# Varying an antibody against a ferredoxin domain protein

Our target was a (2Fe-2S) ferredoxin domain-containing protein from Comamonadaceae.

Target sequence: MKLETFKFKRIVVVCADCEDRSDGPRHLSSKSATKELRRLSADSPVRARVTRTRCLGLCPHKALAAVALGESLPAMSAEMDDEADLRVLARYAFGPDGVKR

Starting antibody Fv, numbered sequentially along each chain: VH: QVQLVQSGAEVKKPGASVKVSCKAFGYTFTDYIIHWVRQAPGQGLEWVGWIGPNSGNANYAQKFQGRVTMTRDTSISTAYMELSRLRSDDTAVYYCAREEGVSAFLSIWGQGTMVTVSS VL: DIQMTQSPSSVSASVGDRVTIACRASESSFSFLNWYQQRPGKAPQLLIYANSYLQSGVPSRFSGSGSGTDFTLTINSLQPEDFATYYCQQFVYHTSTFGGGTKLEIK

Computed backbone of the complex, before any changes:
Amino acid sequence: MKLETFKFKRIVVVCADCEDRSDGPRHLSSKSATKELRRLSADSPVRARVTRTRCLGLCPHKALAAVALGESLPAMSAEMDDEADLRVLARYAFGPDGVKR
Amino acid sequence: QVQLVQSGAEVKKPGASVKVSCKAFGYTFTDYIIHWVRQAPGQGLEWVGWIGPNSGNANYAQKFQGRVTMTRDTSISTAYMELSRLRSDDTAVYYCAREEGVSAFLSIWGQGTMVTVSS
Amino acid sequence: DIQMTQSPSSVSASVGDRVTIACRASESSFSFLNWYQQRPGKAPQLLIYANSYLQSGVPSRFSGSGSGTDFTLTINSLQPEDFATYYCQQFVYHTSTFGGGTKLEIK
């Protein structure tokens, strides 16, 4: 097996299971959030991958869980209630300057 | 054609309230956040707040907290901004604008609504 | 809230000149900066989004650059229609802030 450089510098992973909970998100669905994040990533100066996954272990009340991480990007979790929260995650994940935290 | 059409000019006395409407055409209203931005005569742009038309959630600039309320009616694709306890320095043109893109740029602007507060 | 300092507040220039307008944020963020043009009596119009991307229909003589706290708008070979007021805007977390504006006047 050879280890090779991964072509995406940013990864956003959206929980697929959050909306199956009785206290799941009210204003976002996993599929619609993923689609919107992919659309927003097109403006990114860095190559990003947005995908869905099984439970991230966050289990947020009335929110959709996601994680952003990547090369020189500290891993951050988000518990998103609405479309504005989704855009905050996008700005972090797809920002031109990377992270200053 | 994508556009935002605002309600007409308003003249109010100090202490009154004003409610400005912003009707969306040519796109799916609930897909885009609506911002409100004002401009006093001869002055710069001042951000008032935004509303998420899908969620109904809003966020306001600290200066307007407690005096501004943003709402929407999705059945008629219309956003509203209500400013209460008006004073003369609230005299301005009030714009609605559609947020787009990851940078939250304001690509589509309404024509503006002049609100005049005079005693 | 982030403070946006825009300079100069006004500039006089001639057709054909190169003009640079600066915008400084009070603190660094992961957010992008947008630039707007406003002609007298009109709503603002988007020029540049996400630091350096030209909006559709904007002439290539406009360019944006910068990151972190320091951003610039450059207009090469100034045209008569470019005499207007220019604003920067940044959106950090859930709040937006505009710069104070730069009025570009004909010399």
């Amino acid at each position: 097996m050879k280890l090779e450089t991964f072509k995406f510098k940013r990864i956003v992973v959206v929980c697929a299971d959050c909306e199956d909970r009785s206290d799941g998100p009210r204003h976002l669905s996993s599929k619609s959030a993923t689609k919107e994040l992919r659309r927003l990533s097109a403006d990114s100066p860095v190559r990003a991958r947005v995908t869905r996954t099984r439970c991230l272990g966050l289990c947020p009340h009335k929110a959709l869980a996601a994680v952003a991480l990547g090369e020189s990007l500290p891993a951050m979790s988000a518990e998103m209630d609405d479309e504005a929260d989704l855009r905050v995650l996008a700005r972090y994940a797809f920002g031109p300057d990377g992270v200053k935290r | 054609q994508v556009q935002l059409v605002q309600s007409g000019a308003e003249v109010k006395k100090p202490g009154a309230s004003v409610k400005v409407s912003c009707k969306a055409f040519g796109y799916t209203f609930t897909d885009y956040i609506i911002h409100w931005v004002r401009q006093a005569p001869g002055q710069g742009l001042e951000w008032v707040g935004w509303i998420g038309p899908n969620s109904g959630n809003a966020n306001y600039a600290q200066k307007f907290q407690g005096r501004v309320t943003m709402t929407r009616d999705t059945s008629i694709s219309t956003a509203y901004m209500e400013l209460s306890r008006l004073r003369s320095d609230d005299t301005a043109v009030y714009y609605c604008a559609r947020e787009e893109g990851v940078s939250a740029f304001l690509s589509i602007w309404g024509q503006g609504t002049m609100v005049t507060v005079s005693s | 809230d982030i403070q946006m300092t825009q300079s100069p507040s006004s500039v006089s220039a001639s057709v054909g000149d190169r003009v640079t307008i600066a915008c400084r944020a009070s603190e660094s963020s992961f957010s992008f900066l947008n630039w707007y043009q406003q002609r007298p009596g009109k709503a603002p119009q988007l020029l540049i989004y996400a630091n350096s991307y030209l909006q559709s229909g904007v002439p290539s003589r406009f360019s944006g650059s910068g990151s972190g706290t320091d951003f610039t708008l450059t207009i090469n070979s100034l045209q008569p229609e470019d005499f207007a007021t220019y604003y920067c805007q940044q959106f950090v977390y859930h709040t937006s802030t505009f710069g104070g504006g730069t009025k570009l006047e004909i010399k």

Every structure and binding outcome here came from a computer prediction, and none was measured.

## 1. Heavy-chain Val102Gln

Let's begin in CDR-H3, where heavy-chain Val102Gln made predicted binding drop. The valine had rested against the target's Ala90 and Arg91, whereas with glutamine the antibody could not be placed reliably. A flexible polar amide may have been a poor partner for the nonpolar parts of that helix.

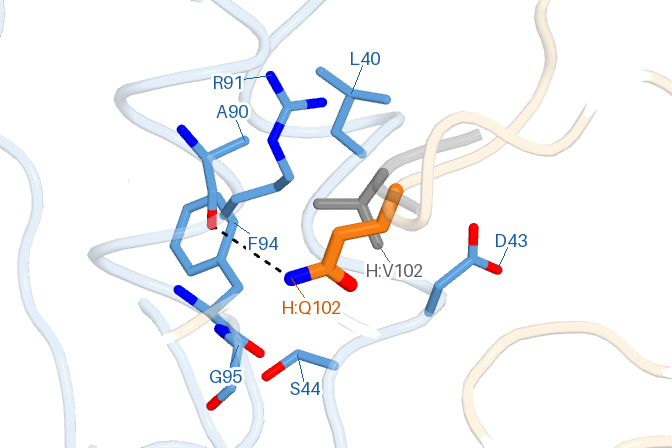
Heavy-chain Val102Gln, with the old side chain in gray, the new one in orange, and target residues including Ala90 and Arg91 in blue. Dashes in these pictures mark polar contacts in a single prediction; some don't hold up in repeat predictions, and the text doesn't count them.

## 2. Heavy-chain Glu99Leu

Our model suggested that heavy-chain Glu99Leu hindered recognition of the target. This CDR-H3 glutamate had formed a salt bridge with target Arg87. Leucine has no charge to offer an arginine, which may be why no dependable complex emerged.

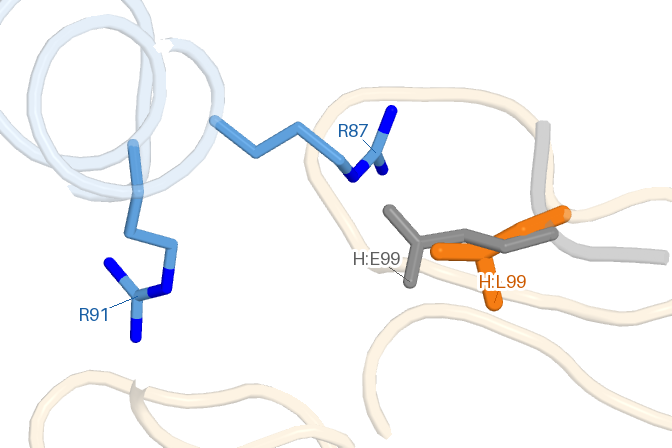
Heavy-chain Glu99Leu beside target Arg87 and Arg91.

## 3. Light-chain Phe32Asp

The predicted outcome of light-chain Phe32Asp was a loss of binding. The ring, in CDR-L1, had lain against target Gly95 and Pro96, and without it the binding mode became uncertain. Aromatic rings pack well on proline, and a short carboxylate was presumably a poor substitute.

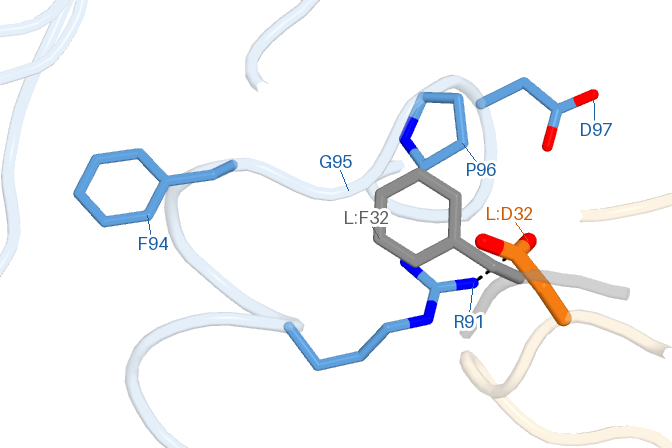
Light-chain Phe32Asp with target Phe94, Gly95 and Pro96.

## 4. Light-chain Ser31Thr

Per the model, light-chain Ser31Thr probably enhanced recognition of the target. The CDR-L1 serine had made no consistent contact, and threonine only grazed target Arg91. Elsewhere, light-chain Phe30 picked up target Val99, while light-chain His94 let go of target Ala84. The benefit may therefore have been indirect, with the branched side chain adjusting the loop. This design became the parent sequence.

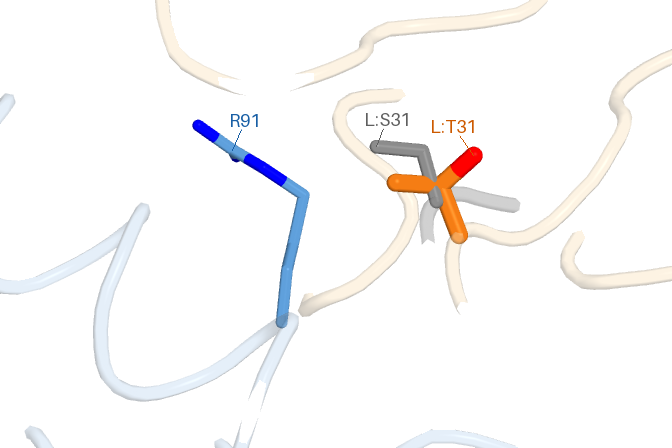
Light-chain Ser31Thr near target Arg91.

## 5. Heavy-chain Asn57Lys

Given heavy-chain Asn57Lys, modelled binding fell. The CDR-H2 asparagine had hydrogen-bonded to both Asp81 and Asp82 of the target. Lysine made a salt bridge with Asp81 alone, and light-chain His94 lost its hydrogen bond to target Asp85. Notice that matching the charge apparently did not repay the loss of those bonds.

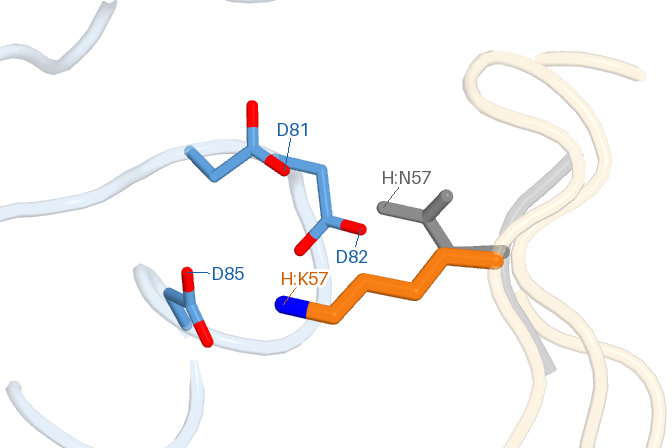
Heavy-chain Asn57Lys with target Asp81, Asp82 and Asp85.

## 6. Heavy-chain Ser55Asn

Our model indicated that heavy-chain Ser55Asn severely hindered recognition. This CDR-H2 serine had nestled against target His27 and Asp82, hydrogen-bonding to Asp82 and Glu83. Asparagine is also polar, yet it gave no trustworthy complex, which suggested that the small hydroxyl's exact fit mattered.

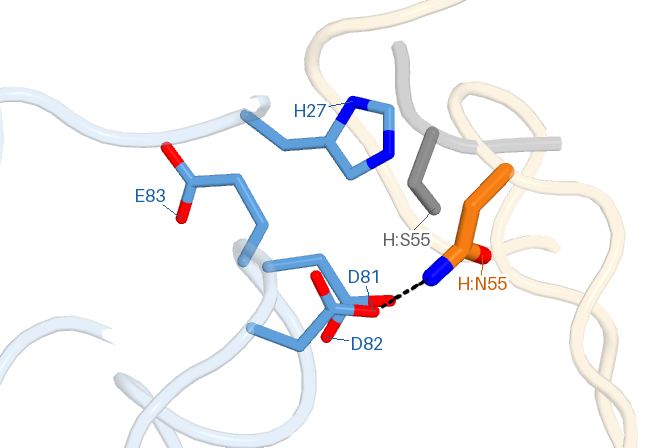
Heavy-chain Ser55Asn among target His27, Asp82 and Glu83.

## 7. Heavy-chain Ser55Tyr

At the same position, the computed outcome of heavy-chain Ser55Tyr was a large loss of binding. The antibody found no convincing placement. Tyrosine kept a hydroxyl, but at the end of a bulky ring, probably too far out to reproduce serine's bonds to target Asp82 and Glu83.

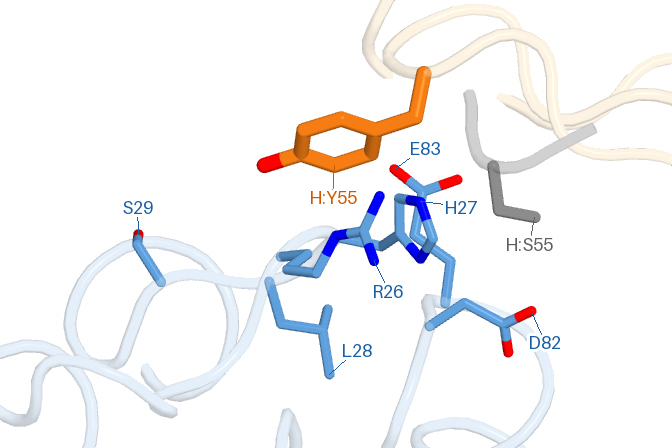
Heavy-chain Ser55Tyr with target Arg26 through Ser29, Asp82 and Glu83.

## 8. Heavy-chain Ser55Thr + Asn57Pro

According to the model, heavy-chain Ser55Thr + Asn57Pro probably impaired recognition greatly. Between them, the original residues had hydrogen-bonded to target Asp81, Asp82 and Glu83, while the new contacts were too uncertain to read. Threonine adds a methyl group, and proline removes the amide and constrains the backbone, but we could not apportion the blame.

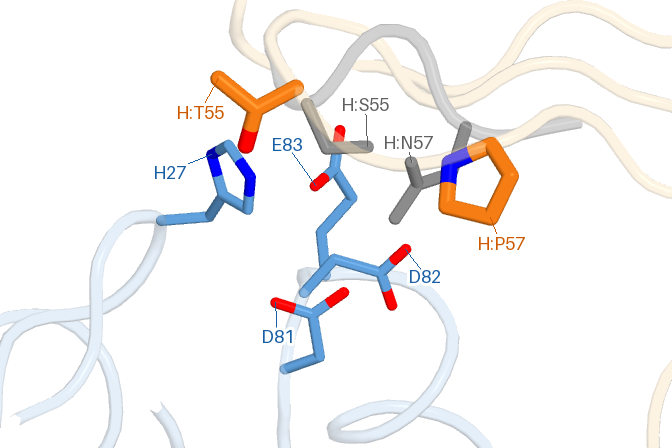
Heavy-chain Ser55Thr + Asn57Pro laid onto the parent's pose, with target His27, Asp81, Asp82 and Glu83.

## 9. Heavy-chain Gly52Asp

With heavy-chain Gly52Asp, predicted binding dropped sharply. The CDR-H2 glycine had only brushed target Glu83, and the variant had no well-defined bound position. Aspartate may have crowded the loop, with repulsion from that glutamate as a possible extra cost.

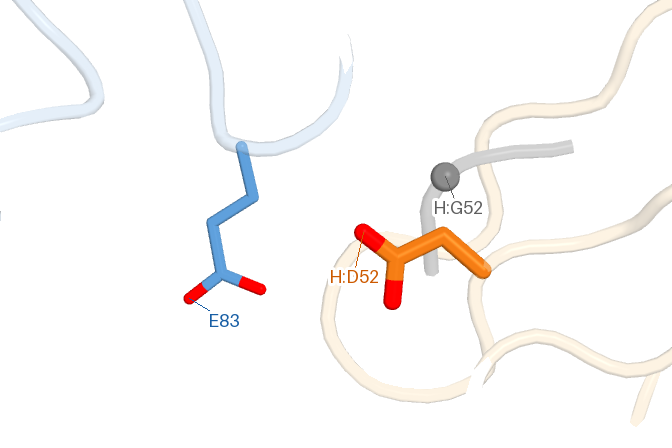
Heavy-chain Gly52Asp next to target Glu83.

## 10. Heavy-chain Ile33Val

Our model suggested that heavy-chain Ile33Val strongly hindered recognition. The CDR-H1 isoleucine had packed against target Glu83 and Ala84. Valine is just one carbon smaller, yet it yielded no reliable complex, so this contact may have needed isoleucine's full reach.

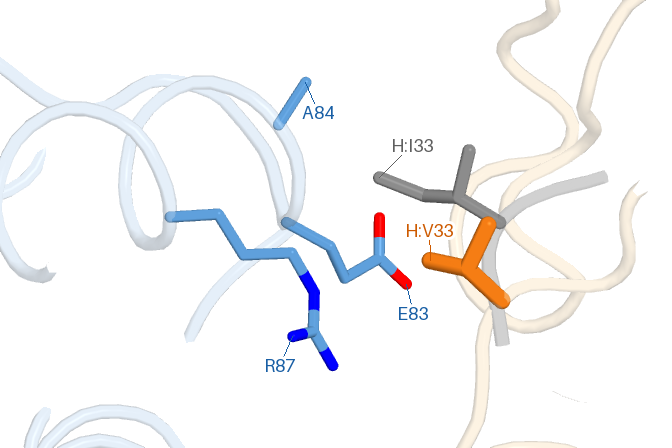
Heavy-chain Ile33Val with target Glu83, Ala84 and Arg87.

## 11. Heavy-chain Asn57Glu + light-chain Phe30Pro

The result of heavy-chain Asn57Glu + light-chain Phe30Pro was a steep loss of predicted binding. The asparagine had bonded to target Asp81 and Asp82, and the CDR-L1 phenylalanine had touched target Arg91, Tyr92 and Val99. No credible arrangement replaced these contacts. Repulsion between acids, the missing ring, or both could have been responsible.

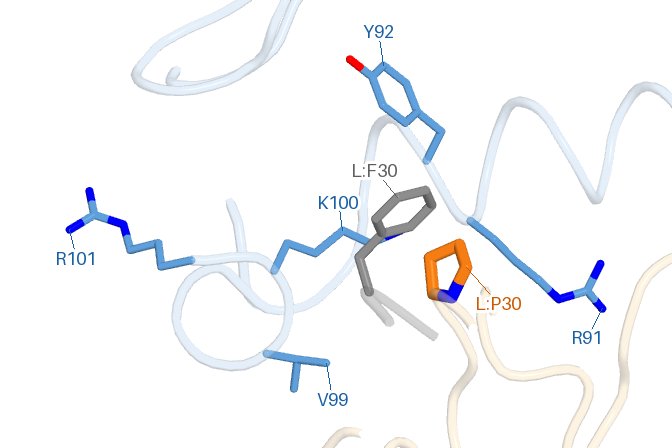
Light-chain Phe30Pro with target Arg91, Tyr92 and Val99.

## 12. Heavy-chain Val102Tyr

Per the model, heavy-chain Val102Tyr probably left recognition about as it was. In the parent sequence, valine contacted target Leu40, Asp43, Ala90, Arg91 and Phe94. Tyrosine exchanged Leu40 and Arg91 for Ser44, Pro45 and Gly95.

Light-chain Tyr53 and His94 also gained contact with target Pro45 and Ala84, respectively. Against that, heavy-chain Gly101 lost its backbone hydrogen bond to target Arg87, and light-chain Phe30 left target Arg91. The changes seemed to cancel, and the mutation was not kept.

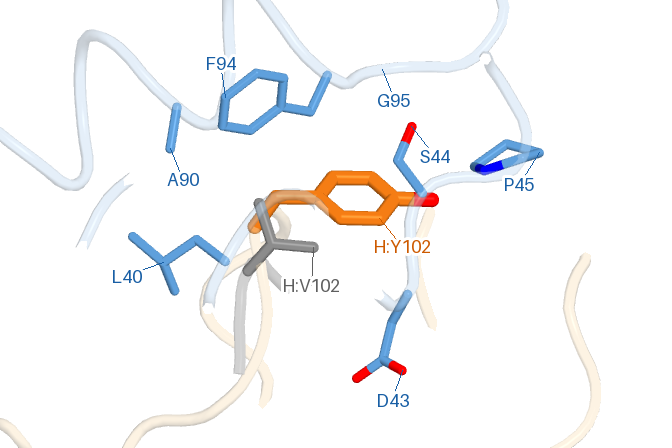
Heavy-chain Val102Tyr among target Asp43, Ser44, Pro45, Ala90 and Phe94.

## 13. Heavy-chain Ile33Tyr

Given heavy-chain Ile33Tyr, computed binding fell a long way. Isoleucine's packing on target Glu83 and Ala84 gave way to an unresolved interface. Recall the valine here: with both a smaller and a larger residue faring badly, the site appeared to demand a particular shape.

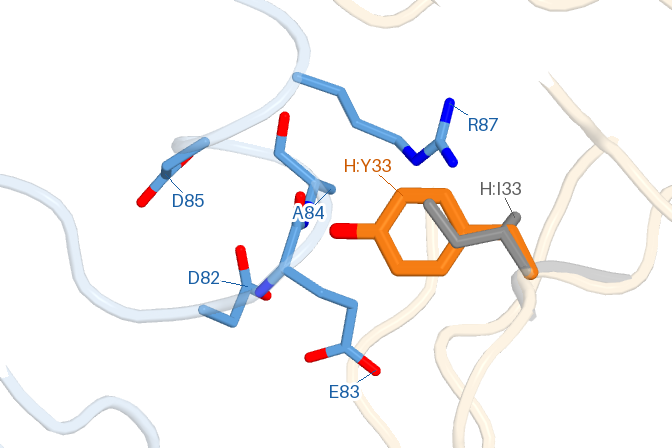
Heavy-chain Ile33Tyr laid onto the parent's pose, near target Glu83, Ala84 and Arg87.

## 14. Heavy-chain Asn57Leu + light-chain Tyr93His

Our model indicated that heavy-chain Asn57Leu + light-chain Tyr93His greatly hindered recognition. The bound geometry was left in doubt. Leucine could not supply asparagine's hydrogen bonds to target Asp81 and Asp82. The CDR-L3 tyrosine had bonded to target Arg91 through its backbone, which histidine could in principle also do, but neither mutation was tested alone.

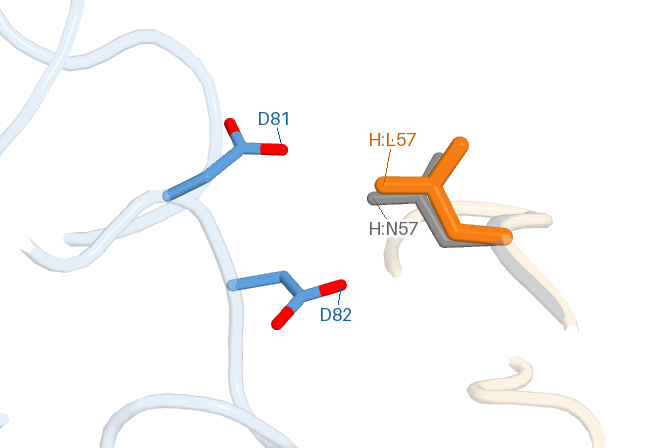
Heavy-chain Asn57Leu laid onto the parent's pose, beside target Asp81 and Asp82.

## 15. Heavy-chain Pro53Tyr + light-chain Asn51Tyr

The outcome of heavy-chain Pro53Tyr + light-chain Asn51Tyr was no real change in predicted binding. The original residues had scarcely reached target Glu83 and Pro96, respectively. The new CDR-H2 tyrosine packed against Glu83 and made a backbone hydrogen bond to it, while the CDR-L2 tyrosine leaned on Pro96. Light-chain Phe30 traded target Val99 for Arg101, and light-chain His94 regained target Ala84. The contacts did not explain why this brought no gain, and the parent sequence stayed.

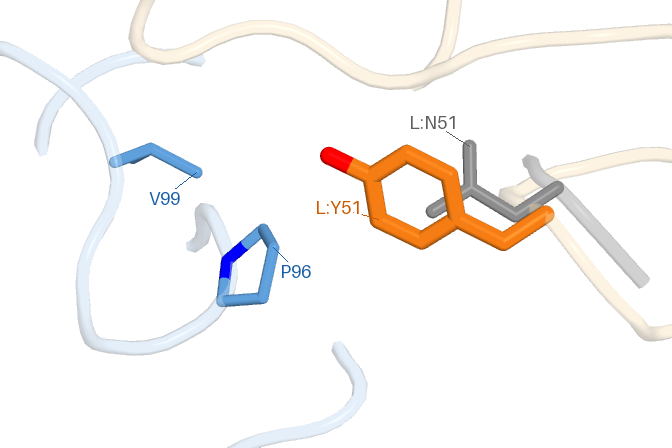
Light-chain Asn51Tyr with target Pro96 and Val99.

## 16. Light-chain Phe32Tyr + His94Lys

By the model's account, light-chain Phe32Tyr + His94Lys probably enhanced recognition. Tyrosine preserved the ring's packing on target Pro45, Phe94, Gly95 and Pro96, and added a hydrogen bond to the Phe94 backbone. In CDR-L3, lysine stayed against target Val88 and replaced histidine's hydrogen bond to target Asp85 with a salt bridge. Meanwhile, light-chain Phe30 moved from target Arg91 and Tyr92 to Lys100. Either new polar interaction could have helped, and both mutations entered the parent sequence.

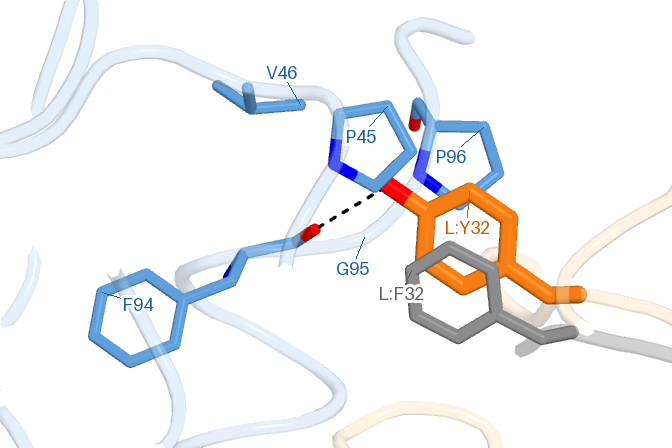
Light-chain Phe32Tyr with target Pro45, Phe94, Gly95 and Pro96.

## 17. Light-chain Phe91Leu

With light-chain Phe91Leu, predicted binding rose. Both the old and the new CDR-L3 side chain lay against target Arg91. The visible change was at light-chain Phe30, which left target Lys100 and returned to Arg91 and Tyr92. Perhaps the smaller leucine eased the packing around the arginine. This mutation joined the parent sequence.

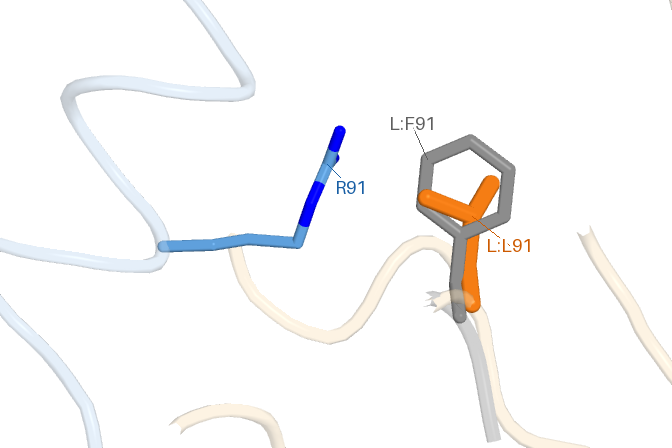
Light-chain Phe91Leu beside target Arg91.

## 18. Heavy-chain Gly52His

Our model suggested that heavy-chain Gly52His badly hindered recognition. Glycine had sat just within reach of target Glu83, and histidine, like aspartate before it, left no clear binding mode. Since the two differ so much chemically, limited room or a need for glycine's backbone freedom seemed likelier than charge alone.

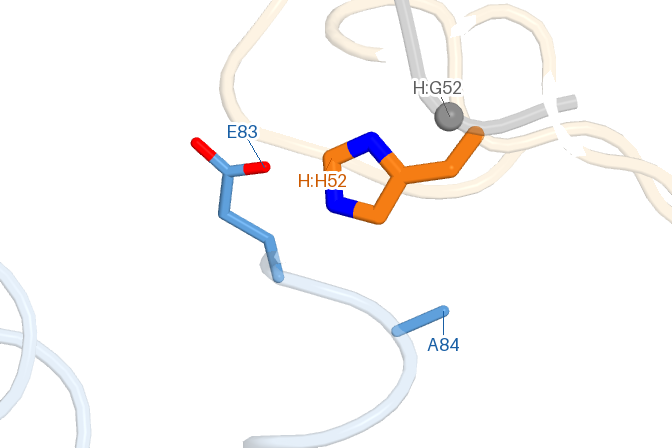
Heavy-chain Gly52His near target Glu83 and Ala84.

## What this target asks of a binder

The best design overall was design 17, carrying light-chain Ser31Thr + Phe32Tyr + Phe91Leu + His94Lys and an unchanged heavy chain. It ranked far above the start in predicted binding, although its interface was modelled with only moderate confidence.

Its sequence: VH: QVQLVQSGAEVKKPGASVKVSCKAFGYTFTDYIIHWVRQAPGQGLEWVGWIGPNSGNANYAQKFQGRVTMTRDTSISTAYMELSRLRSDDTAVYYCAREEGVSAFLSIWGQGTMVTVSS VL: DIQMTQSPSSVSASVGDRVTIACRASESSFTYLNWYQQRPGKAPQLLIYANSYLQSGVPSRFSGSGSGTDFTLTINSLQPEDFATYYCQQLVYKTSTFGGGTKLEIK

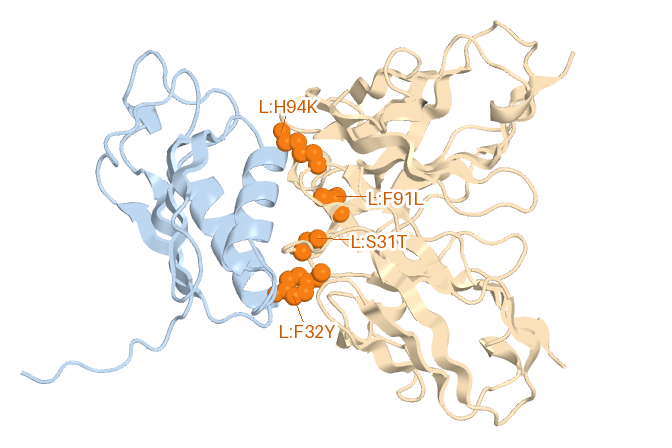
The whole final complex, with the target in pale blue, the antibody in pale orange, and side chains that differ from the start as orange spheres.

So what should you take away? On the heavy chain, the predictions favored compact, neutral hydrogen-bonding residues, Asn54, Ser55 and Asn57, facing the target's His27 and its acidic stretch from Asp81 to Glu83. They favored keeping heavy-chain Gly52, with Ile33 and Trp50 against target Ala84, although Trp50 and Asn54 were never varied. Heavy-chain Glu99 supplied the charge for target Arg87, and either valine or tyrosine suited heavy-chain position 102, against target Ala90 and Phe94.

On the light chain, they favored threonine at 31, and Phe30 and Leu91 around target Arg91, which also bonded to the backbone of light-chain Tyr93. As a pair, they favored light-chain Tyr32, a hydrogen-bonding ring on the target's Phe94 to Pro96 stretch, and light-chain Lys94, a positive charge opposite target Asp85.

The predictions argued against enlarging heavy-chain Gly52 or Ser55, resizing heavy-chain Ile33, or removing the charge of heavy-chain Glu99. They also disfavored glutamine at heavy-chain 102, aspartate at light-chain 32, and trading the hydrogen bonds of heavy-chain Asn57 for a salt bridge.